Sequence variants of a minibinder against a transcobalamin-like C-terminal domain-containing protein

The target was a transcobalamin-like C-terminal domain-containing protein from Bacillota.

Target sequence: MSIVGDEEHGTILAATEVEVEKGDSVLDLLKRITRGNKVQMEFSGAKGFAYVEGIDNLYEFDRGAESGWMYRVNGEFPSKSAGAYTVTPGDTIEWLYTLDLGKDLGAKAP

Starting binder sequence: MGLKELFDRLYRAIVRYPPSRGERFMERVERFLESDEEEDDEALVDELAEIFGGDPELRELIRLMIRAAKYAPGFHMMYHRLRVGLEEARRAQ

This is the structural model for those sequences.
């Protein structure tokens, strides 16, 4: 799992292997890796609609009305909340800060 | 219609009603989002639209939202923003 912020924050966490436990969500892994690396993280909501509001004191809306956190699994942006995405061992997970609702990251509807 | 425009229209349409209707809407949508059970999409759309008296604009927007929940990248970000906006509007009253 990696975490990349905006231009100012840069790479907050370089690609790091995270132990996957049975039934772990993307959010569960984020909680574990941020805690283990003393990276600040805040989220709200229950598993099916949980949203990660901030990582390393970089929050949604900090860089404009369209800015915020998104995650990508194996190169694709899921429609599911990170709280509802069950991880399979071998998944590559990227947390990425967008400036424009994912357009700068190449996120697009099928 | 893009995902941002969809949720902007949802917000503007919902805030025209008393805040309790937006609260009922969010509670029902969140049960859908947390559930692993398959639901009849049109029945869900009808149920949600009835919160607003069957408003046809809201029915169509809700249908588009339910479809987006299943495939659209960024759905969970946009839904989160709708929830925050409706909560802020409620507190302003």
């Amino acid at each position: 799992m990696s975490i990349v912020g905006d231009e100012e924050h840069g790479t907050i966490l370089a690609a790091t292997e995270v132990e996957v436990e049975k039934g772990d969500s993307v959010l569960d892994l984020l909680k574990r890796i941020t805690r283990g690396n003393k990276v600040q993280m805040e989220f709200s909501g229950a598993k099916g609609f949980a949203y990660v509001e901030g990582i390393d004191n970089l929050y949604e809306f900090d860089r404009g009305a369209e800015s915020g956190w998104m995650y990508r699994v194996n190169g694709e942006f899921p429609s599911k909340s990170a709280g509802a995405y069950t991880v399979t061992p071998g998944d590559t997970i990227e947390w990425l800060y967008t400036l424009d609702l994912g357009k700068d990251l190449g996120a697009k509807a099928p | 219609m893009g995902l941002k425009e969809l949720f902007d229209r949802l917000y503007r349409a919902i805030v025209r009603y008393p805040p309790s209707r937006g609260e009922r809407f969010m509670e029902r949508v969140e049960r859908f989002l947390e559930s692993d059970e398959e639901e009849d999409d049109e029945a869900l759309v009808d149920e949600l639209a009835e919160i607003f008296g069957g408003d046809p604009e809201l029915r169509e927007l809700i249908r588009l939202m339910i479809r987006a929940a299943k495939y659209a990248p960024g759905f969970h970000m946009m839904y989160h923003r709708l929830r925050v906006g409706l909560e802020e509007a409620r507190r302003a009253q």

All structures and outcomes described here were predicted by a model, and none was measured experimentally.

Step 1. In simulations of the complex, the G74W variant was predicted to bind far less favorably than the starting design, which remained the incumbent. Binder Gly74, in helix 5, had made only slight contact with target Met70 and Pro78. With tryptophan there, the binder could not be placed reliably on the target. The helix probably lay too close to the target surface to accommodate a bulky indole ring.

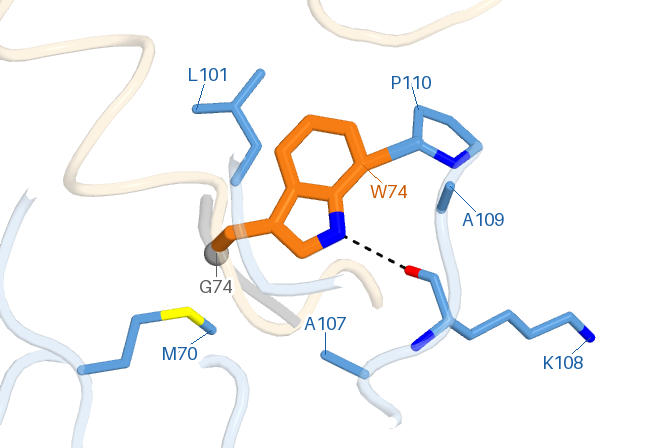
G74W near target Met70, Leu101 and Ala107 to Pro110, with the old side chain in gray, the new one in orange and target residues in blue. The close-ups each come from a single predicted structure, whose polar contacts are dashed; the text goes by what most predictions agree on, which may be fewer bonds.

Step 2. The E30N/E34D variant seemed, by prediction, to bind more strongly than the incumbent, and replaced it. In binder helix 2, Asn30 rested against target Phe49 as Glu30 had. Whereas Glu34 had only grazed the target loop from Ala46 to Phe49, Asp34 packed against Lys47 and Phe49, made a backbone hydrogen bond to Lys47 and hydrogen-bonded to the Gly48 backbone. Elsewhere, binder Gly74, His76 and Arg83 gained hydrogen bonds to the target backbone, while binder Lys70 lost its bond to target Ser79 and binder His76 left target Tyr51. The shorter aspartate may have fitted the loop better, although neither change was tested alone.

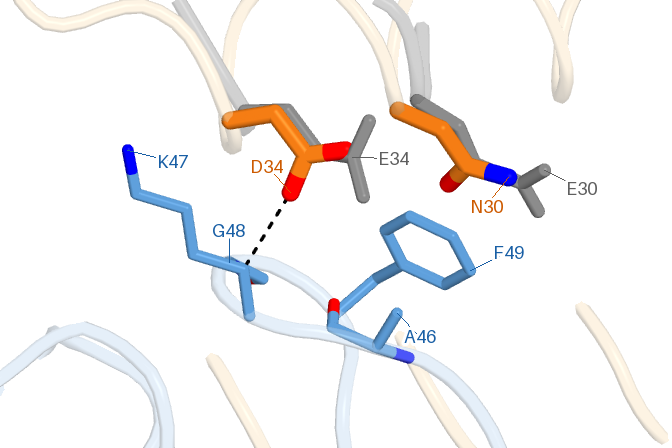
E30N/E34D beside target Ala46, Lys47, Gly48 and Phe49.

Step 3. The predicted annotation for D36E was affinity-neutral, and the change was not kept. Asp36, in a binder loop, had formed a salt bridge with target Lys47. Glu36 carried the same charge but found no lasting partner, and the backbone hydrogen bond from binder Asp34 to that lysine also disappeared. Neither interaction therefore appeared to contribute much.

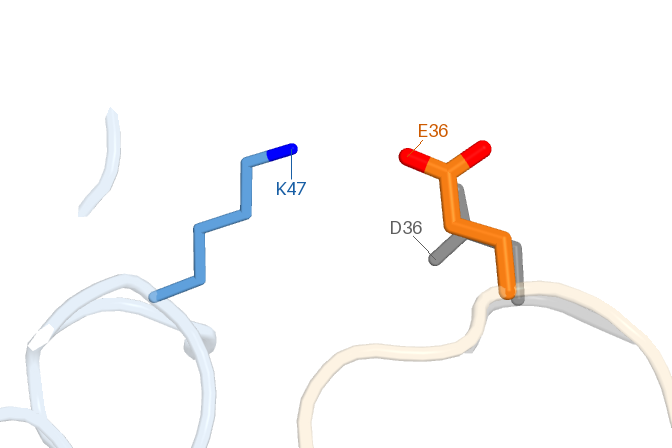
D36E beside target Lys47.

Step 4. When simulated with the target, L33A/K70R was predicted to bind less favorably than the incumbent and was set aside. Ala33 in binder helix 2 still lay against target Gly48, and Arg70 in helix 4, like the lysine, only brushed target Ser79. Binder Lys4 gained contact with target Glu66, but binder Asp34 and Gly74 lost their backbone hydrogen bonds, and binder Phe75 came away from target Ser79. A smaller side chain at position 33 may have supported helix 2 less well, but the two changes were not separated.

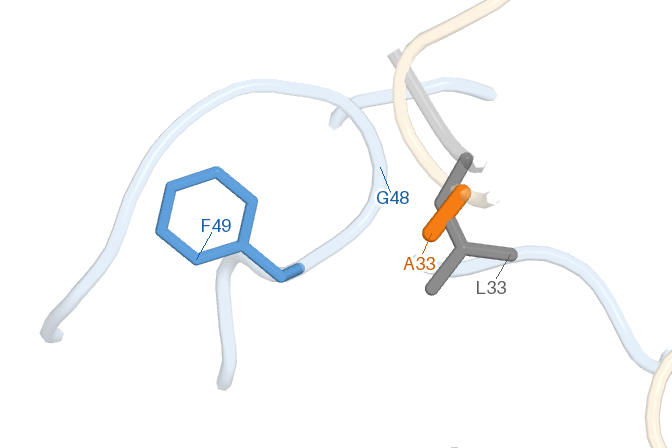
L33A beside target Gly48 and Phe49.

Step 5. The L33I/K70R variant appeared in the model to bind far less strongly than the incumbent and was discarded. No dependable binding mode emerged, so the contacts of binder Leu33 with target Gly48 and of binder Lys70 with target Ser79 could not be followed. This variant differed from the previous one only at position 33, where isoleucine thus fared worse than alanine. Its branching close to the backbone may have fitted poorly in the helix.

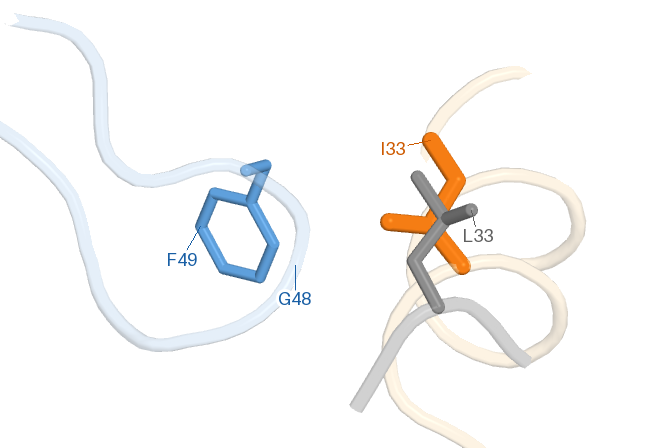
L33I beside target Gly48 and Phe49.

Step 6. The computed annotation for N30V/P73W was strongly affinity-reducing, and the incumbent stood. Binder Asn30 had contacted target Phe49, and Pro73, in the loop before helix 5, had rested on target Phe77. The variant's placement was too uncertain to assign contacts. Exchanging a compact, rigid proline for tryptophan could have distorted or crowded the loop, though the valine may also have contributed.

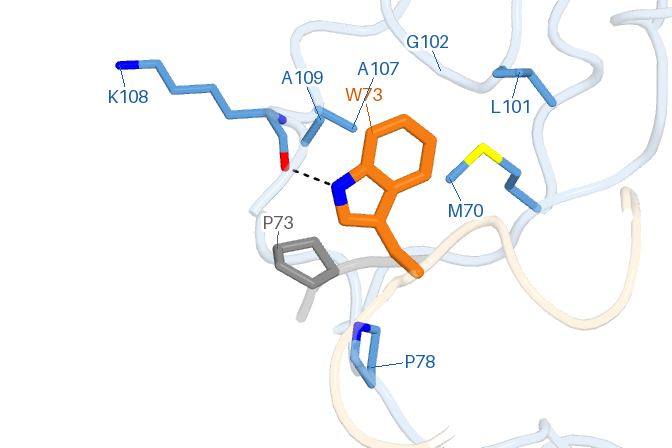
P73W among target Met70, Pro78, Leu101 and Ala107 to Ala109.

Step 7. In simulations, G2Y was predicted to bind about as favorably as the incumbent and was not carried forward. Gly2, near the binder's N terminus, had made marginal contact with target Pro110, and Tyr2 formed no persistent contact at all. An aromatic ring apparently added little where it did not settle on the target.

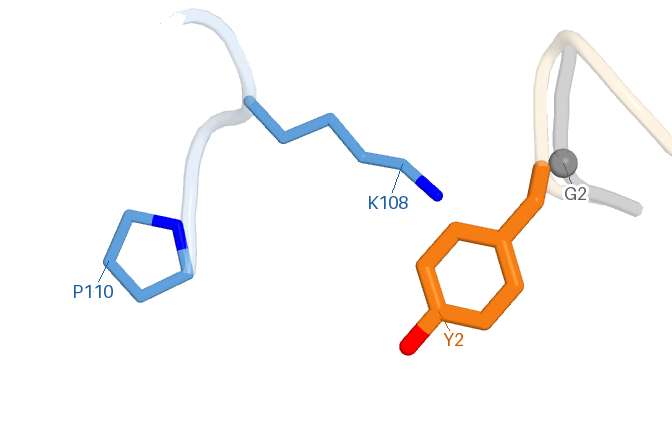
G2Y near target Lys108 and Pro110.

Step 8. H76F seemed, as modelled, to bind less strongly than the incumbent and was dropped. His76, in binder helix 5, had packed against target Tyr71, Lys80 and Ser81 and shared a backbone hydrogen bond with Ser79. Phe76 lay against target Ser79, Lys80 and Ser81 without that bond. Other contacts shifted in both directions: binder Lys70 and His80 gained hydrogen bonds to target Ser79 and Glu53, respectively, while binder Ala69 and Gly74 lost theirs. The larger, nonpolar ring may have been a poor fit for this polar target loop.

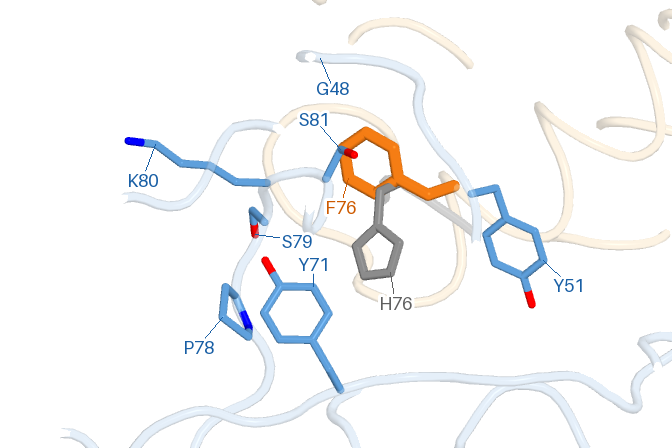
H76F among target Tyr51, Tyr71 and Pro78 to Ser81.

Step 9. L3F was annotated as affinity-reducing in the prediction and was not retained. Leu3, in binder helix 1, had scarcely reached target Pro110, whereas Phe3 packed against both Ala109 and Pro110. Added contact with the target's C-terminal end thus brought no net benefit. Binder Asp34 lost its backbone bond to target Lys47, but that loss had been tolerated in step 3, so the contacts did not explain the result.

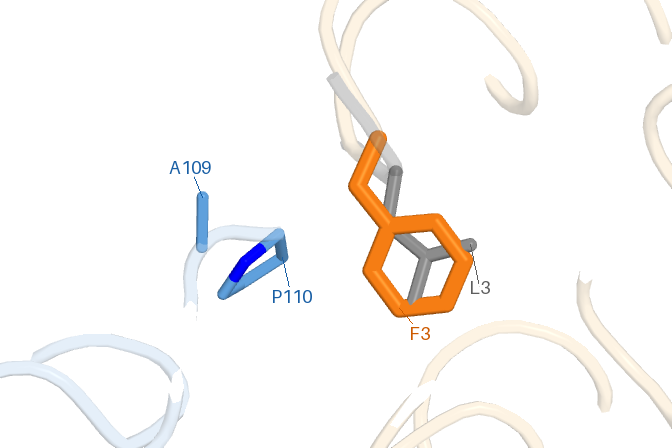
L3F beside target Ala109 and Pro110.

Step 10. In the simulated complex, D34P/G74M was computed to bind far less favorably than the incumbent, and neither change was kept. Binder Asp34 had engaged target Lys47 to Phe49, and binder Gly74 had shared a backbone hydrogen bond with target Pro78. The variant gave no trustworthy arrangement of the two chains. Either change could have been responsible: proline removed the carboxylate and a backbone amide hydrogen from helix 2, while methionine added bulk where tryptophan had fared badly.

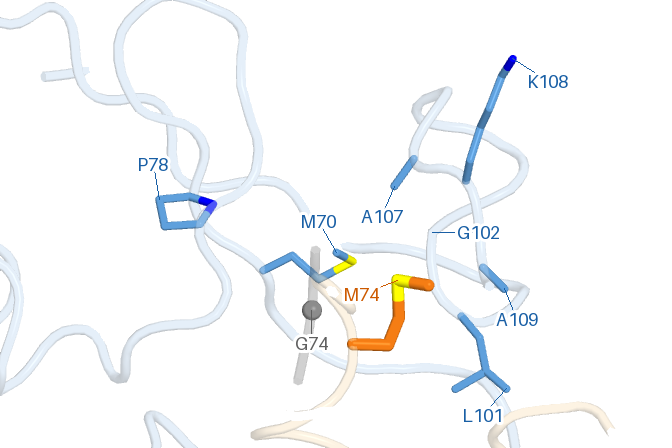
G74M among target Met70, Pro78, Leu101 and Ala107 to Ala109.

Step 11. The A72S variant appeared, by computation, to bind less strongly than the incumbent and was set aside. Ala72, in the loop between binder helices 4 and 5, had lightly touched target Pro78 and Ser79, whereas Ser72 grazed Pro110. Hydrogen bonding to target Ser79 shifted from binder Ala69 to Lys70 and His76, and binder Asp34 lost its backbone bond to target Lys47. The added hydroxyl may have altered how the loop sat without securing a partner on the target.

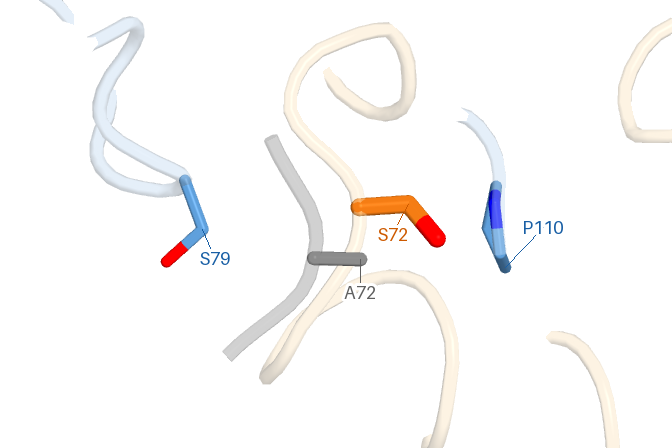
A72S near target Ser79 and Pro110.

Step 12. The predicted annotation for A72L/P73E was strongly affinity-reducing, leaving the incumbent in place. In the same binder loop, Ala72 had lain near target Pro78 and Ser79, with Pro73 against target Phe77. The model could not position the variant with confidence. Leucine may have crowded the loop, or a flexible, charged glutamate may have been a poor substitute for proline against an aromatic ring.

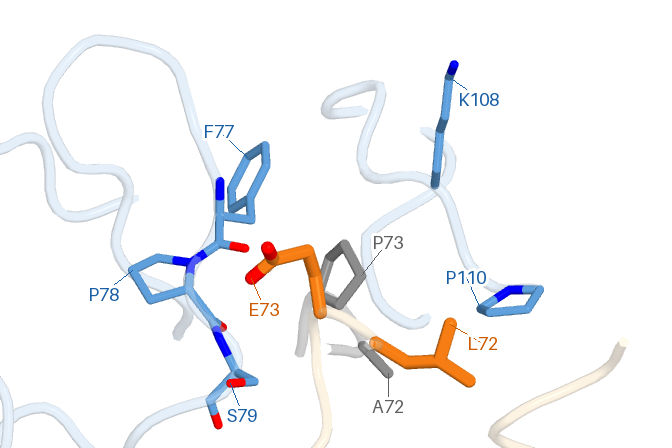
A72L/P73E laid onto the earlier design's pose, near target Phe77, Pro78, Ser79, Lys108 and Pro110.

Step 13. In simulations with the target, N30I was predicted to bind less favorably than the incumbent and was discarded. Binder Ile30 contacted target Phe49 as Asn30 had, but binder Asp34, Gly74 and His76 lost their backbone hydrogen bonds to target Lys47, Pro78 and Ser79, respectively. A more hydrophobic neighbor for Phe49 was therefore no advantage in itself. The branched side chain may have shifted helix 2 and, with it, the seating of the binder.

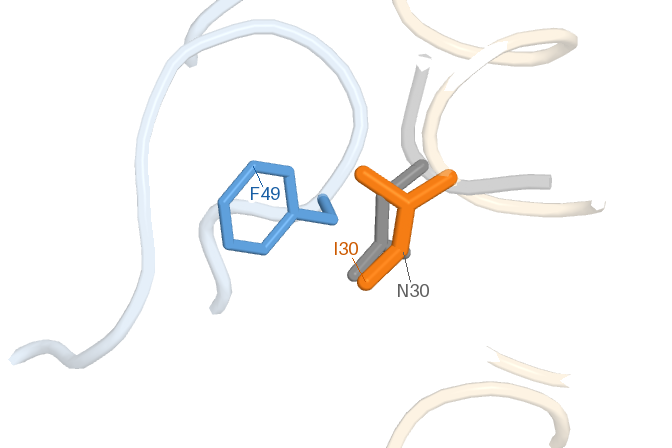
N30I beside target Phe49.

Step 14. H76P seemed in the model to bind more strongly than the incumbent, and took its place. Binder Pro76 packed against target Ser79 and Ser81, giving up the histidine's contacts with target Tyr71 and Lys80 and its backbone bond with Ser79. Binder Lys70 regained a backbone hydrogen bond to target Ser79, binder Pro73 reached target Ala107, and binder Lys4 moved from target Leu101 to Glu66. The backbone bonds of binder Asp34 and Gly74 were lost, suggesting that both were dispensable. Proline is often well tolerated in the first turn of a helix, and here it may have stiffened the start of helix 5 while fitting the target loop better than a larger ring.

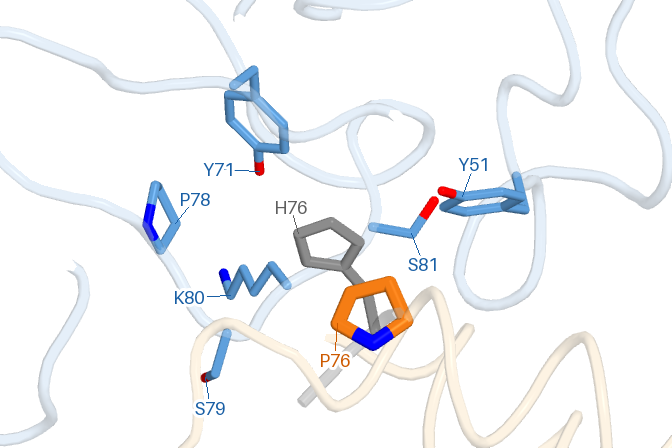
H76P among target Tyr51, Tyr71 and Pro78 to Ser81.

Step 15. The computed annotation for L33A/A69Q was strongly affinity-reducing, and the pair was not kept. Binder Ala33 still met target Gly48, and Gln69 in helix 4 preserved the alanine's backbone hydrogen bond to target Ser79. Binder Asp34 no longer packed against target Phe49, a small difference that hardly accounted for so large a decline. Every variant lacking Leu33 had fared worse, which suggested a supporting role for it, although the larger glutamine could also have been responsible here.

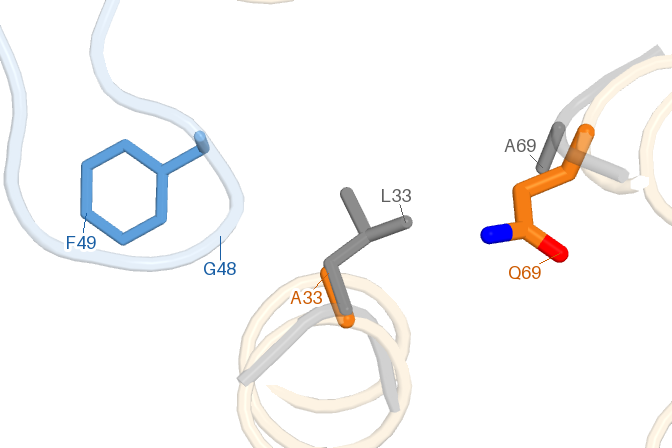
L33A/A69Q, with target Gly48 and Phe49.

Step 16. When the complex was simulated, K4N/R83T was predicted to bind far less favorably than the incumbent and was dropped. In binder helix 1, Lys4 had lain against target Glu66, whereas Asn4 hydrogen-bonded to it and contacted target Leu101. In helix 5, Thr83 lost the packing that Arg83 had made with target Phe49, and binder Tyr79 came away from that ring too. A short threonine probably could not cover Phe49 as the long arginine had, but its effect was not isolated.

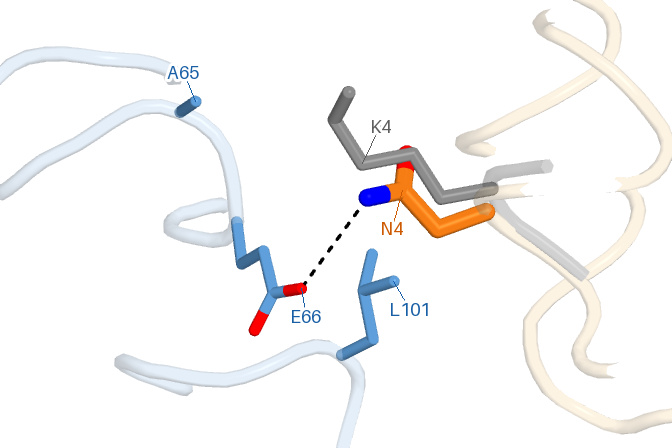
K4N near target Ala65, Glu66 and Leu101.

Step 17. D34H/H80R appeared, by prediction, to bind far less strongly than the incumbent, which was retained. Binder Asp34 had hydrogen-bonded to the backbone of target Gly48, while His80, in helix 5, had packed against target Tyr51 and Glu53 and hydrogen-bonded to Glu60. No reliable complex was obtained for the variant. Although arginine might seem suited to the nearby glutamates, both changes enlarged residues that already made specific contacts, and either may have spoiled the fit.

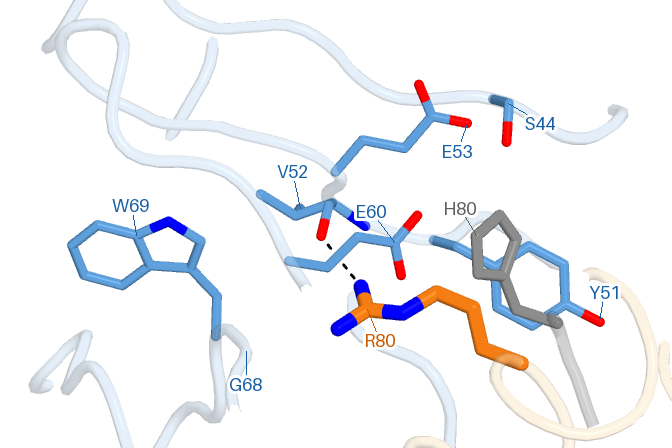
H80R among target Tyr51, Glu53, Glu60 and Trp69.

Step 18. The predicted annotation for Y71I/G74A was affinity-enhancing, and this variant became the incumbent. Position 71 in binder helix 4 stayed peripheral, with tyrosine skimming target Ser79 and Ala109 and isoleucine skimming Ser79 and Pro110. Binder Ala74 packed against target Leu101, whereas Gly74 had only brushed Met70. A methyl group may have filled a space too small for methionine or tryptophan, and alanine also favors a helix more than glycine does. The gain could not, however, be assigned to either change alone.

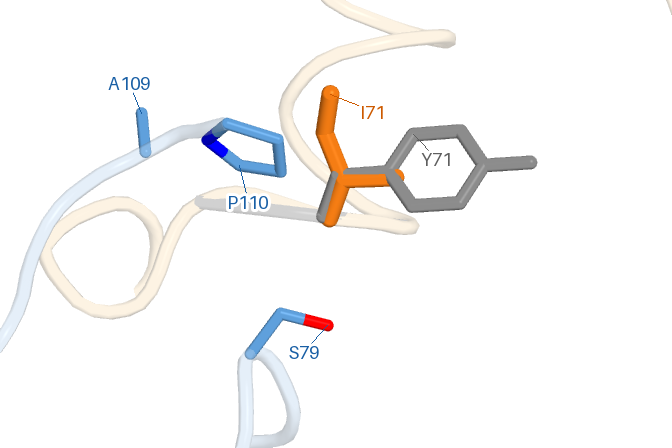
Y71I near target Ser79, Ala109 and Pro110.

Step 19. In simulations of the complex, K70R was computed to bind about as favorably as the incumbent and was not adopted. Both lysine and arginine at this position in binder helix 4 hydrogen-bonded to target Ser79 through the backbone, which plausibly made the exchange unimportant. This pointed to position 33 as the source of the losses in steps 4 and 5, although those variants had been built on an earlier incumbent.

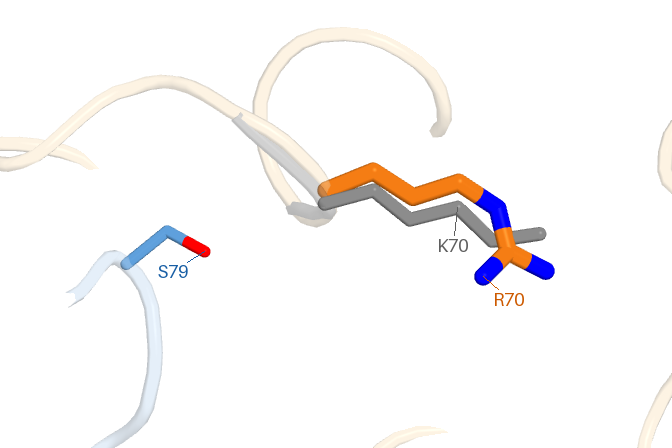
K70R beside target Ser79.

The best design overall was that of step 18, carrying E30N/E34D/Y71I/G74A/H76P. It was predicted to bind far more favorably than the starting design, and its interface was modelled with confidence.

Final binder sequence: MGLKELFDRLYRAIVRYPPSRGERFMERVNRFLDSDEEEDDEALVDELAEIFGGDPELRELIRLMIRAAKIAPAFPMMYHRLRVGLEEARRAQ

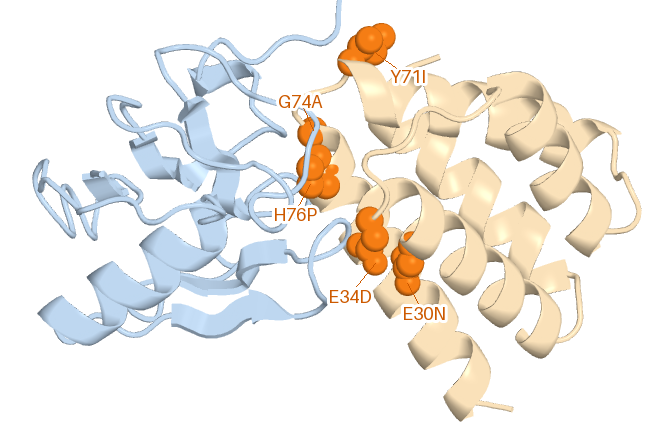
The whole final complex, with the target in pale blue, the binder in pale orange and the side chains that differ from the start as orange spheres.

The predictions favored an interface centered on binder helix 5. Met77 packed against target Tyr51, Gly68, Met70 and Leu101, with binder Ala74 and Met78 adding nonpolar contact to that leucine. Binder His80 hydrogen-bonded to target Glu60, and binder Arg81 formed a salt bridge with the same residue while bonding to the backbone of target Ala65 and Ser67. Binder Tyr79 and Arg83 covered target Phe49. Positions 77, 78, 79 and 81 were never varied, so their importance was inferred from contacts alone.

Around this core, the predictions favored binder Asn30, Leu33 and a short, hydrogen-bonding Asp34 against the target loop from Lys47 to Phe49. Near the target loop from Phe77 to Ser81, they favored the compact binder residues Ala72, Pro73, Ala74 and Pro76, with the backbone at positions 69 and 70 holding target Ser79. Aromatic rings at the binder's N terminus brought no benefit, and isoleucine at 30 or 33, serine at 72, bulk at 74 and phenylalanine at 76 were disfavored. On the weaker evidence of paired changes, the predictions also argued against replacing binder Asp34, Pro73, His80 or Arg83.